Client: Which surface of the target does the binder cover?

Consultant: The target is an acyl carrier protein from Actinomycetes. The binder, an antibody Fv, covers a helix face, the acidic loop region after it, and a stretch near the C-terminus. Structures and outcomes here are all computed, with each effect drawn from a prediction of the interface rather than a measurement.

Client: Here is the target sequence: MEAQVRTILREHSGLGNAVRAIGIHDSLWLMGMTSAASVEVMLALESTFGFEFPDSELRHATFASIFSIVRSVRDLTGSVAR

And here is the starting antibody: VH: EVQLQQSGPVLVKPGASVKISCKASGYNVEYSRHHWVRQSNGKSLEWIGRIFPVAGSTSYKHNFKDKASLTVDKSSSTAYMELHSLTSEDSAVYYCARLRDNYWGQGTTLTVSS VL: QAVVTQESALTTSPGETVTLTCRSSTGAATTNQNVNWVQEKPDHLFTGLIAGTNNRRPGVPARFSGSLIGDKAALTITGAQTEDEAIYFCALLEGPSRVFGGGTKLTVL

Predicted structure:
Amino acid sequence: MEAQVRTILREHSGLGNAVRAIGIHDSLWLMGMTSAASVEVMLALESTFGFEFPDSELRHATFASIFSIVRSVRDLTGSVAR
Amino acid sequence: EVQLQQSGPVLVKPGASVKISCKASGYNVEYSRHHWVRQSNGKSLEWIGRIFPVAGSTSYKHNFKDKASLTVDKSSSTAYMELHSLTSEDSAVYYCARLRDNYWGQGTTLTVSS
Amino acid sequence: QAVVTQESALTTSPGETVTLTCRSSTGAATTNQNVNWVQEKPDHLFTGLIAGTNNRRPGVPARFSGSLIGDKAALTITGAQTEDEAIYFCALLEGPSRVFGGGTKLTVL
Repeated sequence: MEAQVRTILREHSGLGNAVRAIGIHDSLWLMGMTSAASVEVMLALESTFGFEFPDSELRHATFASIFSIVRSVRDLTGSVAR
Repeated sequence: EVQLQQSGPVLVKPGASVKISCKASGYNVEYSRHHWVRQSNGKSLEWIGRIFPVAGSTSYKHNFKDKASLTVDKSSSTAYMELHSLTSEDSAVYYCARLRDNYWGQGTTLTVSS
Repeated sequence: QAVVTQESALTTSPGETVTLTCRSSTGAATTNQNVNWVQEKPDHLFTGLIAGTNNRRPGVPARFSGSLIGDKAALTITGAQTEDEAIYFCALLEGPSRVFGGGTKLTVL
């Protein structure tokens, strides 16, 4: 999952190849990702992982780091309880 | 409480355009996906398209790309669907919906008759 | 695009448990809660019952539940009532859209 998220960030965040050196807890906002770019990242995440973000997850904290993105996507794409 | 209130029934002649409204309450329309669905007589439900304002993203089913135009007016919290070049085959009940959490408007009956 | 298949009709009796199913041609259960269930009553009255495969909407009676059974989504009515006579549609998430099944007419005798 992390590798797919890094690919999406490389392609859509405006950060490009700098994503290779970003730690999973590093702030994407401080690295220069704009609000407009985060929308492109959000749409790419939905398309790639086959889900929809709820309104409550459309906030700065969700897209603040690779870690927060992976956690949100993992929580939203988890299997239905058996 | 989430509510979706649609405009009333419409009777028009072939070739006309109509604009159906969907007044939303109980949530911020900017962060929601506004879907439109129709049910033709005796048929299953057909997804038409969706507008997602915060994403600046609008998607249509292929066969509705030239039939439907979706907009949202944030100041009135109202989603709109405009239908173009109507034929009798467009006669149906049209719904706005928030499909992620499964809330539906009451439907708008469109009759296209010569 | 996926084809979504439902039983065309089912008959049950008051107090019985009935299960409606929803199958996708693309192989069904996803890693996300992707299935909606909608009730249609006369005249064209749509009530959302279940979102996200198993999440009952507020105000929906507890006798309605959603689940996955093998490669199918399921709507179970535990203790059916005469007022549950309706048409039930399932819908599956596919990209930005939903693909609807043909609907199941439930008769409660």

Where do they meet?

Consultant: H: and L: mark the heavy and light chains, each numbered sequentially; unprefixed residues are the target's. H:Arg33 forms salt bridges with Glu46 and Glu52, and H:Arg100 and L:Arg98 also engage Glu52. H:Phe52 rests against Met42 and Leu58, while the light chain reaches Thr77 and Val80.

Client: Do H:Arg33→Lys, L:Asn32→Arg and L:Asn34→His together do anything to binding?

Consultant: Yes, they are predicted to weaken it greatly. H:Arg33 holds the Phe53 backbone as well as the glutamates, while L:Asn32 lies against Thr77 and L:Asn34 grazes Gly50. Lysine keeps the charge but may miss arginine's spread of hydrogen bonds. The model cannot place this variant reliably, so the cause stays uncertain.

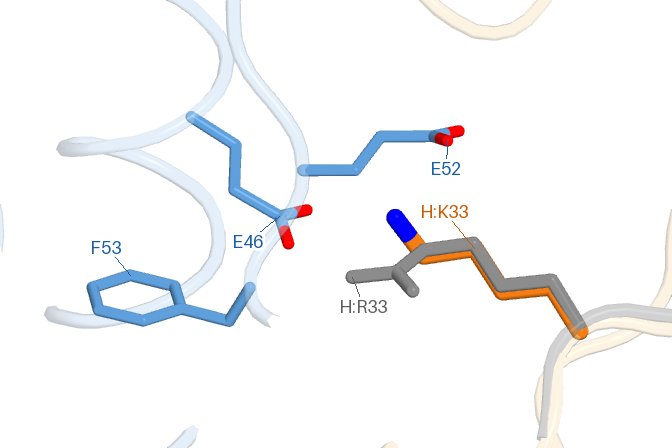
H:Arg33→Lys overlaid on the earlier pose near Glu46, Glu52 and Phe53, with the old side chain gray, the new one orange and target residues blue. Only one of the repeated predictions is pictured each time, with dashes for its possible hydrogen bonds; the description keeps to bonds found in a majority of the models.

Client: How would you describe the impact of H:Arg98→Tyr with L:Asn32→Thr?

Consultant: Strongly negative, the prediction says, with no dependable pose. Tyrosine removes a positive charge beside Asp55, and threonine shortens the side chain meeting Thr77. Either could matter.

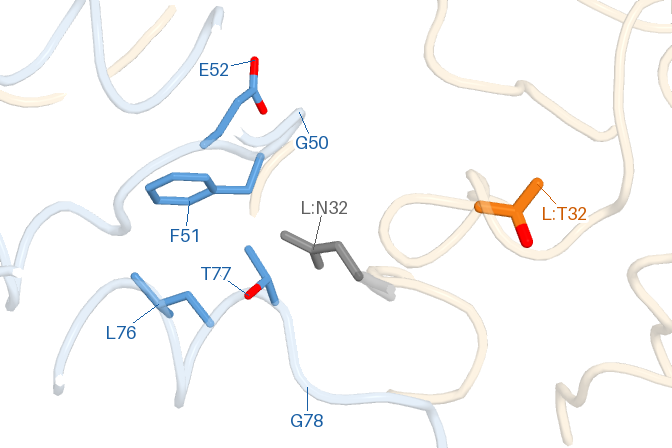
L:Asn32→Thr overlaid on the earlier pose, near Gly50, Phe51 and Thr77.

Client: Is H:Arg100→Tyr favourable or unfavourable?

Consultant: Unfavourable, as modelled. This CDR-H3 arginine lies along Glu52 and Pro54 and hydrogen-bonds to the Glu52 backbone. Tyrosine retains only the Pro54 contact, suggesting that a ring cannot replace the long, charged donor.

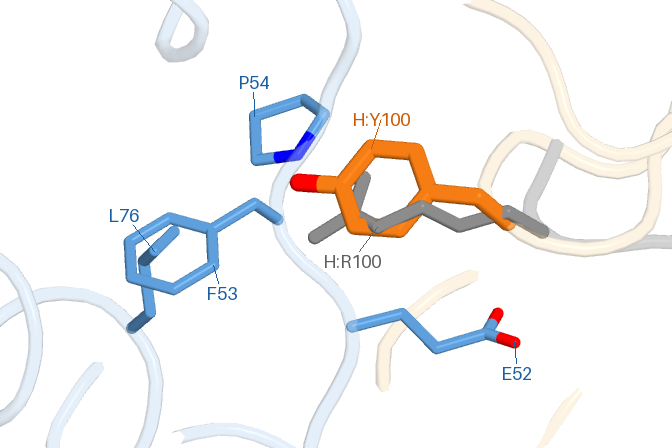
H:Arg100→Tyr beside Glu52, Phe53 and Pro54.

Client: Does combining H:Ser32→Arg, H:Arg100→Ala and L:Thr53→Ile change binding?

Consultant: Yes, it is expected to weaken it. H:Arg32 turns serine's hydrogen bond with Asp55 into a salt bridge, but H:Ala100 loses Pro54 and the Glu52 backbone bond, and L:Ile53 leaves Val80. The antibody shifts, gaining contact with Val39 while H:Arg33 releases the Phe53 backbone. Apparently the gains do not cover the losses.

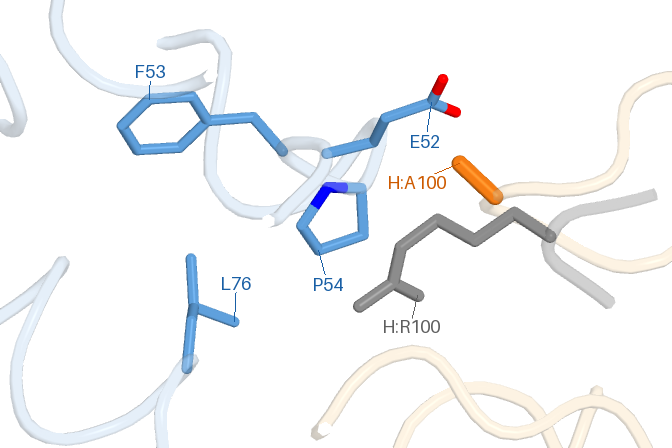
H:Arg100→Ala beside Glu52, Phe53 and Pro54.

Client: What is the impact of L:Asn32→Met, L:Asn54→Gln and L:Arg98→Phe?

Consultant: Very negative, by the prediction. The original residues meet Thr77, brush Val80 and pair with Glu52, respectively. Phenylalanine offers neither charge nor a hydrogen bond to that glutamate, but without a trustworthy pose I cannot single it out.

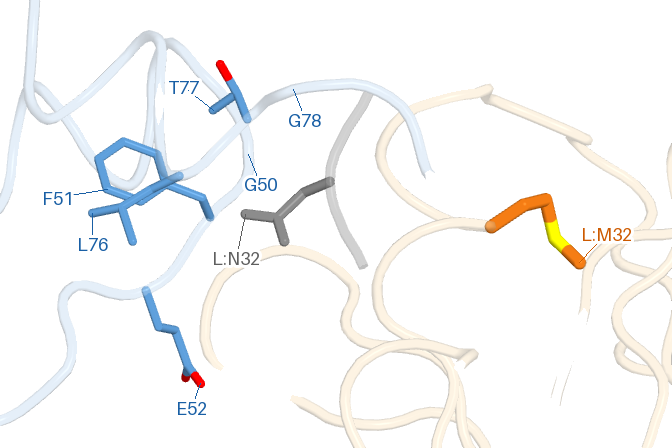
L:Asn32→Met overlaid on the earlier pose, near Gly50, Phe51 and Thr77.

Client: Would you call H:Arg33→Tyr with H:Arg98→Lys favourable or unfavourable?

Consultant: Heavily unfavourable in the model, which finds no convincing arrangement. Lysine preserves the charge near Asp55, whereas tyrosine cannot form salt bridges with Glu46 and Glu52. I suspect the latter change, though it is not isolated.

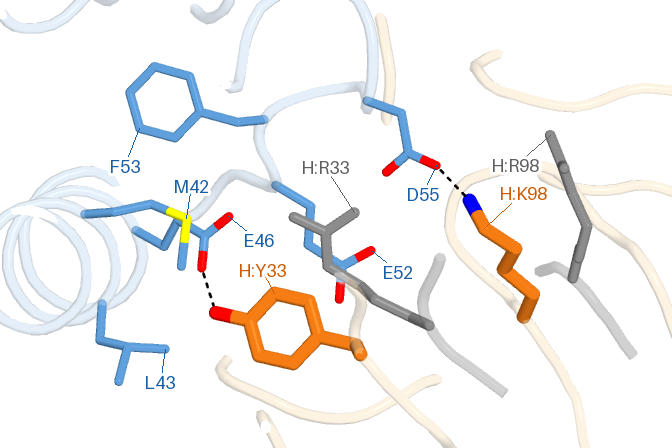
H:Arg33→Tyr and H:Arg98→Lys with Glu46, Glu52, Phe53 and Asp55.

Client: Does L:Gly95→Leu do anything to binding?

Consultant: Yes, it is predicted to strengthen it, giving the best design so far. Glycine at this CDR-L3 position makes no lasting contact; leucine settles against Glu46 and Glu52. Glutamates have hydrocarbon stems, so leucine plausibly adds packing while leaving their charged tips to the arginines.

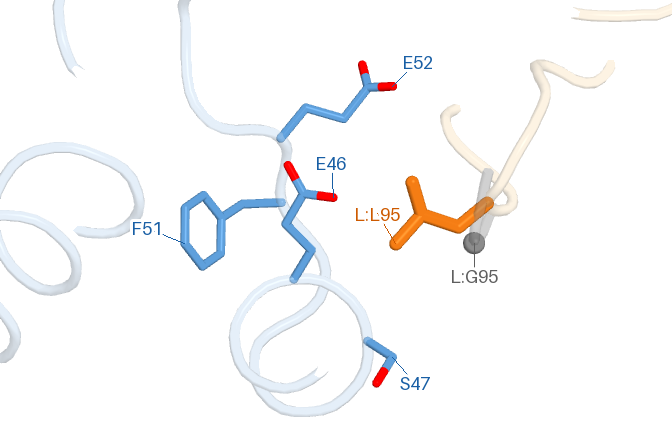
L:Gly95→Leu beside Glu46, Ser47, Phe51 and Glu52.

Client: With L:Leu95 carried forward, how would you describe H:Ser32→Glu, H:Phe52→Leu and H:Arg100→Lys?

Consultant: Sharply negative, according to the model, and the pose is unresolved. Glutamate puts an acid near Asp55, leucine removes the ring against Met42 and Leu58, and lysine replaces the group bonding to the Glu52 backbone. Each is a plausible cost.

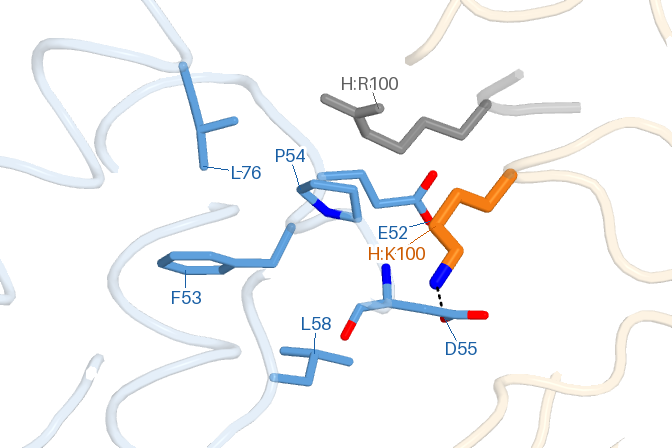
H:Arg100→Lys with Glu52, Phe53, Pro54 and Asp55.

Client: Are H:Tyr31→Leu, H:Ser57→Thr and L:Gln33→Lys favourable or unfavourable together?

Consultant: Favourable, as computed, and all three are kept in the best design so far. H:Leu31 lies against Asp55 where tyrosine met Leu58. H:Thr57 just reaches Leu43, which serine did not. L:Lys33 contacts Gly78 where glutamine met Ser79 and Val80. Extra positive charge may suit this acidic surface, but these modest rearrangements identify no clear cause.

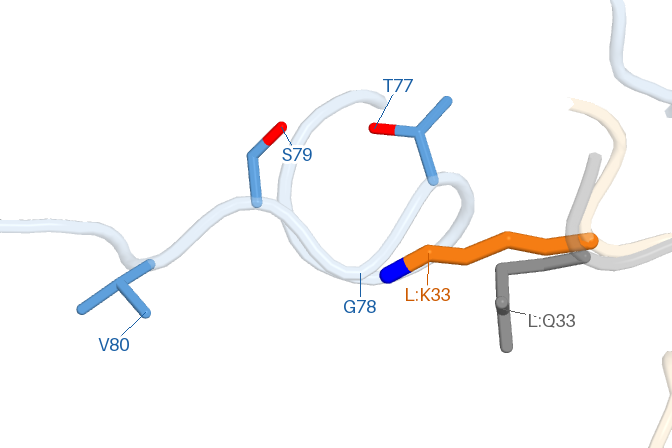
L:Gln33→Lys beside Thr77, Gly78, Ser79 and Val80.

Client: Does H:Val54→Leu affect binding at all?

Consultant: Not really; the prediction is neutral, so it is not kept. Valine in CDR-H2 skims Val39 and Leu58, while the longer leucine sits more firmly against Val39 alone. That hydrophobic exchange seems roughly even.

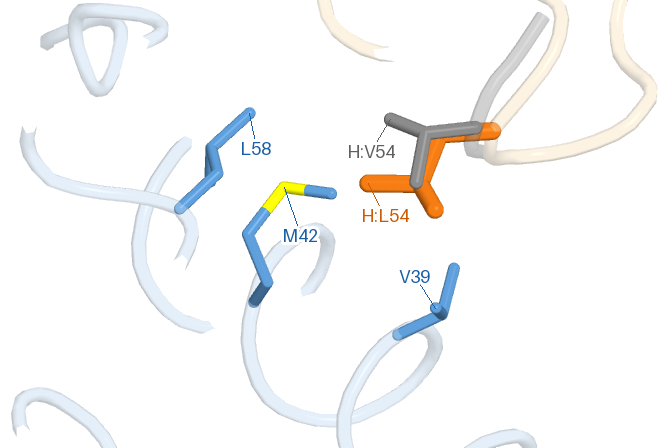
H:Val54→Leu with Val39, Met42 and Leu58.

Client: What impact do H:Leu31→Tyr and L:Lys33→Asn have?

Consultant: A large negative one is expected. The restored tyrosine only grazes Asp55 and Leu58, and the short, neutral asparagine loses Gly78. H:Arg50 gains a salt bridge with Glu52, but H:Asp101 comes close to the like-charged Asp55. Looser packing and repulsion could both contribute.

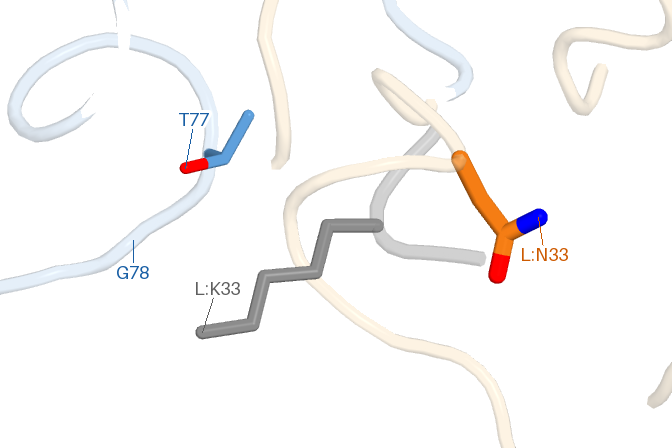
L:Lys33→Asn beside Thr77 and Gly78.

Client: Is H:Val54→Leu paired with H:Asp101→Glu favourable or unfavourable?

Consultant: Favourable in the prediction, and the pair joins the best design so far. H:Leu54 again meets Val39. Aspartate had no steady contact, whereas the longer H:Glu101 lies against Asp55 and hydrogen-bonds to its backbone, despite their like charges. Elsewhere, H:Arg50 pairs with Glu52, and L:Asn32 and L:Lys33 bond to the backbones of Gly50 and Asp75, although H:Leu31 loosens from Asp55. Since H:Leu54 alone is neutral, the gain probably needs the glutamate, by itself or with the leucine.

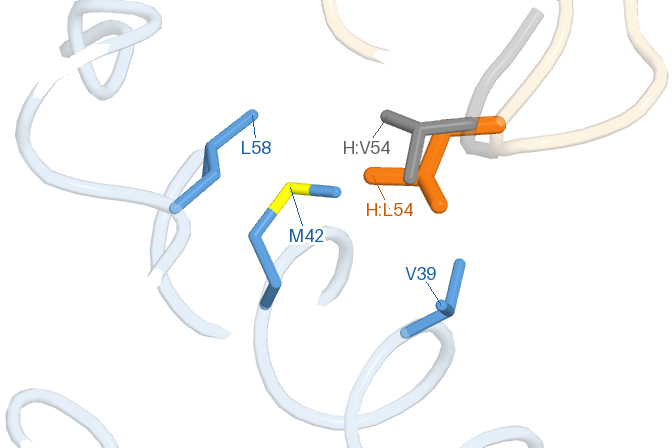
H:Val54→Leu with Val39, Met42 and Leu58.

Client: Do H:Arg33→Tyr and H:Arg98→Ile alter binding?

Consultant: Yes, the model has them weakening it severely and gives no reliable pose. H:Arg98 now forms a salt bridge with Asp55, so this design strips positive partners from that residue, Glu46 and Glu52 at once. Neither neutral replacement can supply that attraction.

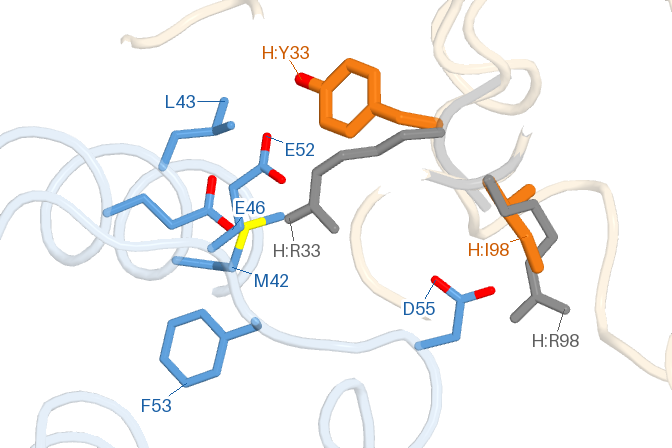
H:Arg33→Tyr and H:Arg98→Ile overlaid on the earlier pose, near Glu46, Glu52 and Asp55.

Client: How would you describe H:Leu31→Tyr, H:Phe52→Ile and L:Asn32→Leu?

Consultant: Negative for predicted binding. Tyrosine, like leucine, only brushes Asp55 and Leu58. Isoleucine trades Met42 for Val39 and Leu43 as the antibody shifts. L:Leu32 loses Thr77 and asparagine's hydrogen bonds to the Phe49 and Gly50 backbones, which a hydrocarbon side chain cannot make. The H:Arg50 salt bridge and the L:Lys33 bond to Asp75 also disappear. New contacts along the helix seem insufficient compensation.

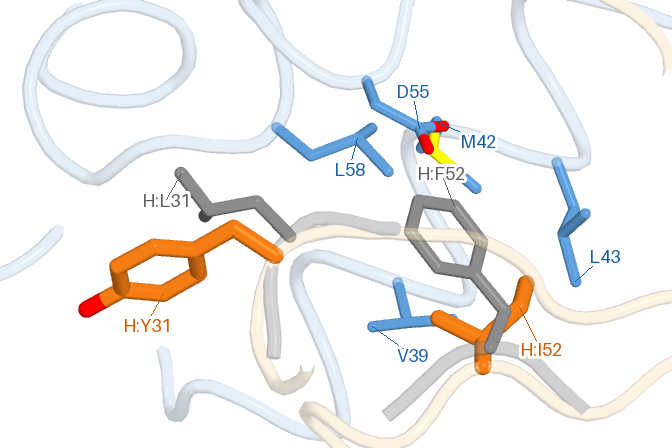
H:Phe52→Ile and H:Leu31→Tyr, with the earlier binder overlaid on the new pose, near Val39, Met42, Leu43, Asp55 and Leu58.

Client: Are H:Leu31→Ile, H:Phe52→Arg and L:Leu95→Asn favourable or unfavourable?

Consultant: Markedly unfavourable, as modelled, with no credible placement. The first is a conservative change at a light contact. The others put a charge where a ring meets Met42, and a small polar group where leucine covers Glu46 and Glu52. Lost hydrophobic packing is a reasonable guess.

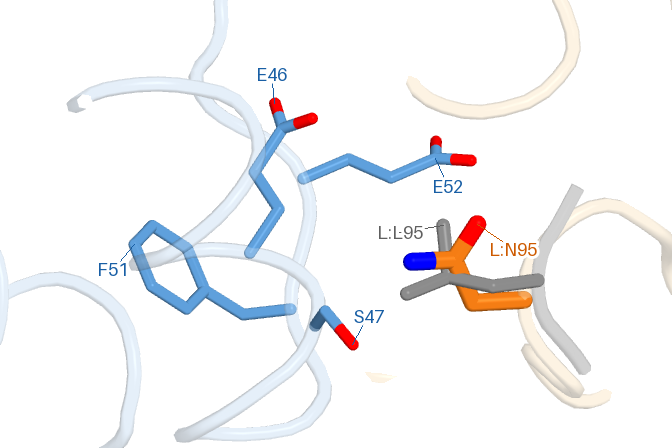
L:Leu95→Asn beside Glu46, Ser47, Phe51 and Glu52.

Client: Does L:Val35→Ile do anything to binding?

Consultant: Not really; it looks neutral in the model and is left out. Neither side chain makes steady contact with the target from this CDR-L1 position.

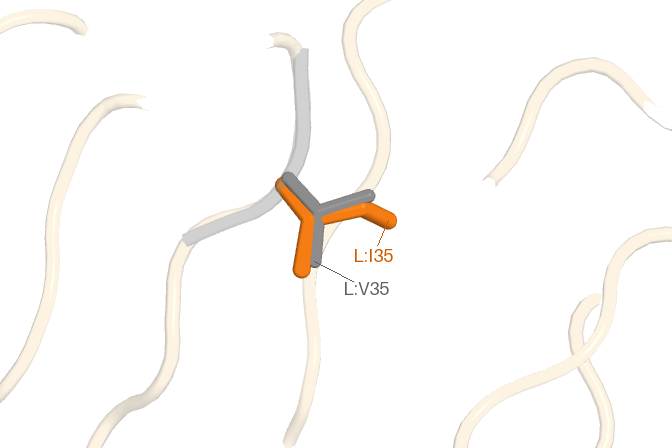
L:Val35→Ile, with no target residue close enough to be drawn.

Client: And the impact of L:Lys33→His with L:Arg98→Tyr?

Consultant: Negligible, by the prediction, so neither is adopted. Histidine gives up the Asp75 backbone bond but lies against Thr77 and Gly78. Tyrosine replaces the Glu52 salt bridge with a hydrogen bond. L:Leu95 gains contact with Gly50, while H:Glu101 packs less against Asp55. These exchanges appear to balance.

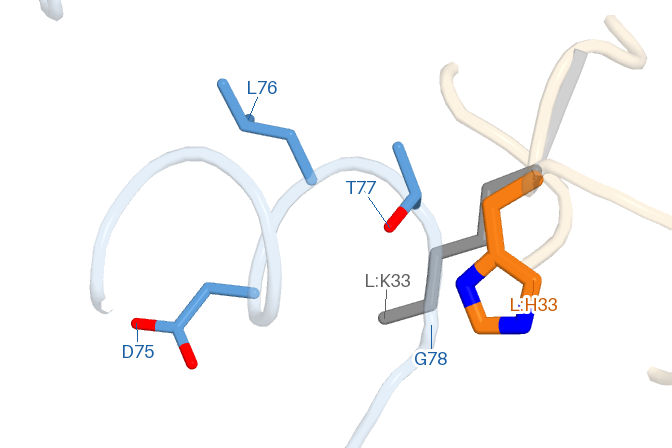
L:Lys33→His beside Asp75, Leu76, Thr77 and Gly78.

Client: Which design is best overall?

Consultant: The one carrying H:Tyr31→Leu, H:Val54→Leu, H:Ser57→Thr, H:Asp101→Glu, L:Gln33→Lys and L:Gly95→Leu. Its interface is modelled confidently, and its predicted binding is far better than the starting design's.

Its sequence is: VH: EVQLQQSGPVLVKPGASVKISCKASGYNVELSRHHWVRQSNGKSLEWIGRIFPLAGTTSYKHNFKDKASLTVDKSSSTAYMELHSLTSEDSAVYYCARLRENYWGQGTTLTVSS VL: QAVVTQESALTTSPGETVTLTCRSSTGAATTNKNVNWVQEKPDHLFTGLIAGTNNRRPGVPARFSGSLIGDKAALTITGAQTEDEAIYFCALLELPSRVFGGGTKLTVL

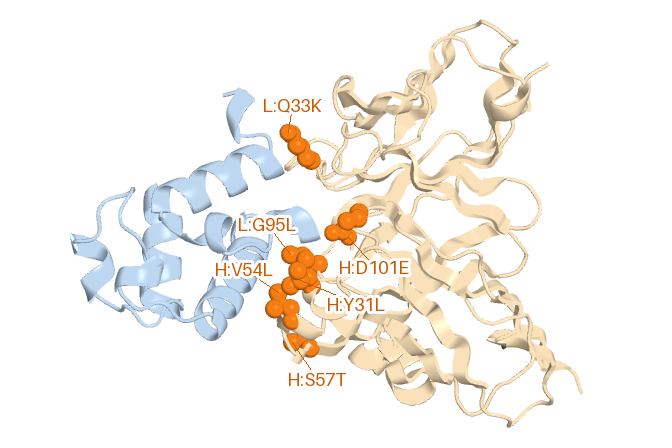
The whole final complex, with the target pale blue, the binder pale orange and side chains that differ from the start as orange spheres.

Client: So what does this target want from a binder?

Consultant: The predictions favor arginines around Glu46, Glu52 and Asp55. H:Arg33 and H:Arg100 also bond to the target's backbone, with H:Arg50, H:Arg98 and L:Arg98 adding salt bridges. Single mutations give the clearest evidence: arginine over tyrosine at H:100, and leucine over glycine at L:95, against the glutamate stems.

Around that centre, they favor hydrophobic side chains on the helix, with H:Phe52 at Met42, leucine or valine at H:54 by Val39, and H:Ala55 at Leu43. Exposed backbone appears to suit polar partners: L:Asn32 at Phe49 and Gly50, L:Lys33 at Asp75, and H:Glu101 at Asp55. There seems to be some latitude at L:33 and L:98, where histidine and tyrosine together preserve contact.

They argue against replacing H:Arg33, H:Arg98, H:Arg100, H:Phe52 or L:Asn32, even with lysine for arginine. Every design that does so fares worse, though nearly all carry several mutations, so most individual contributions remain inferences.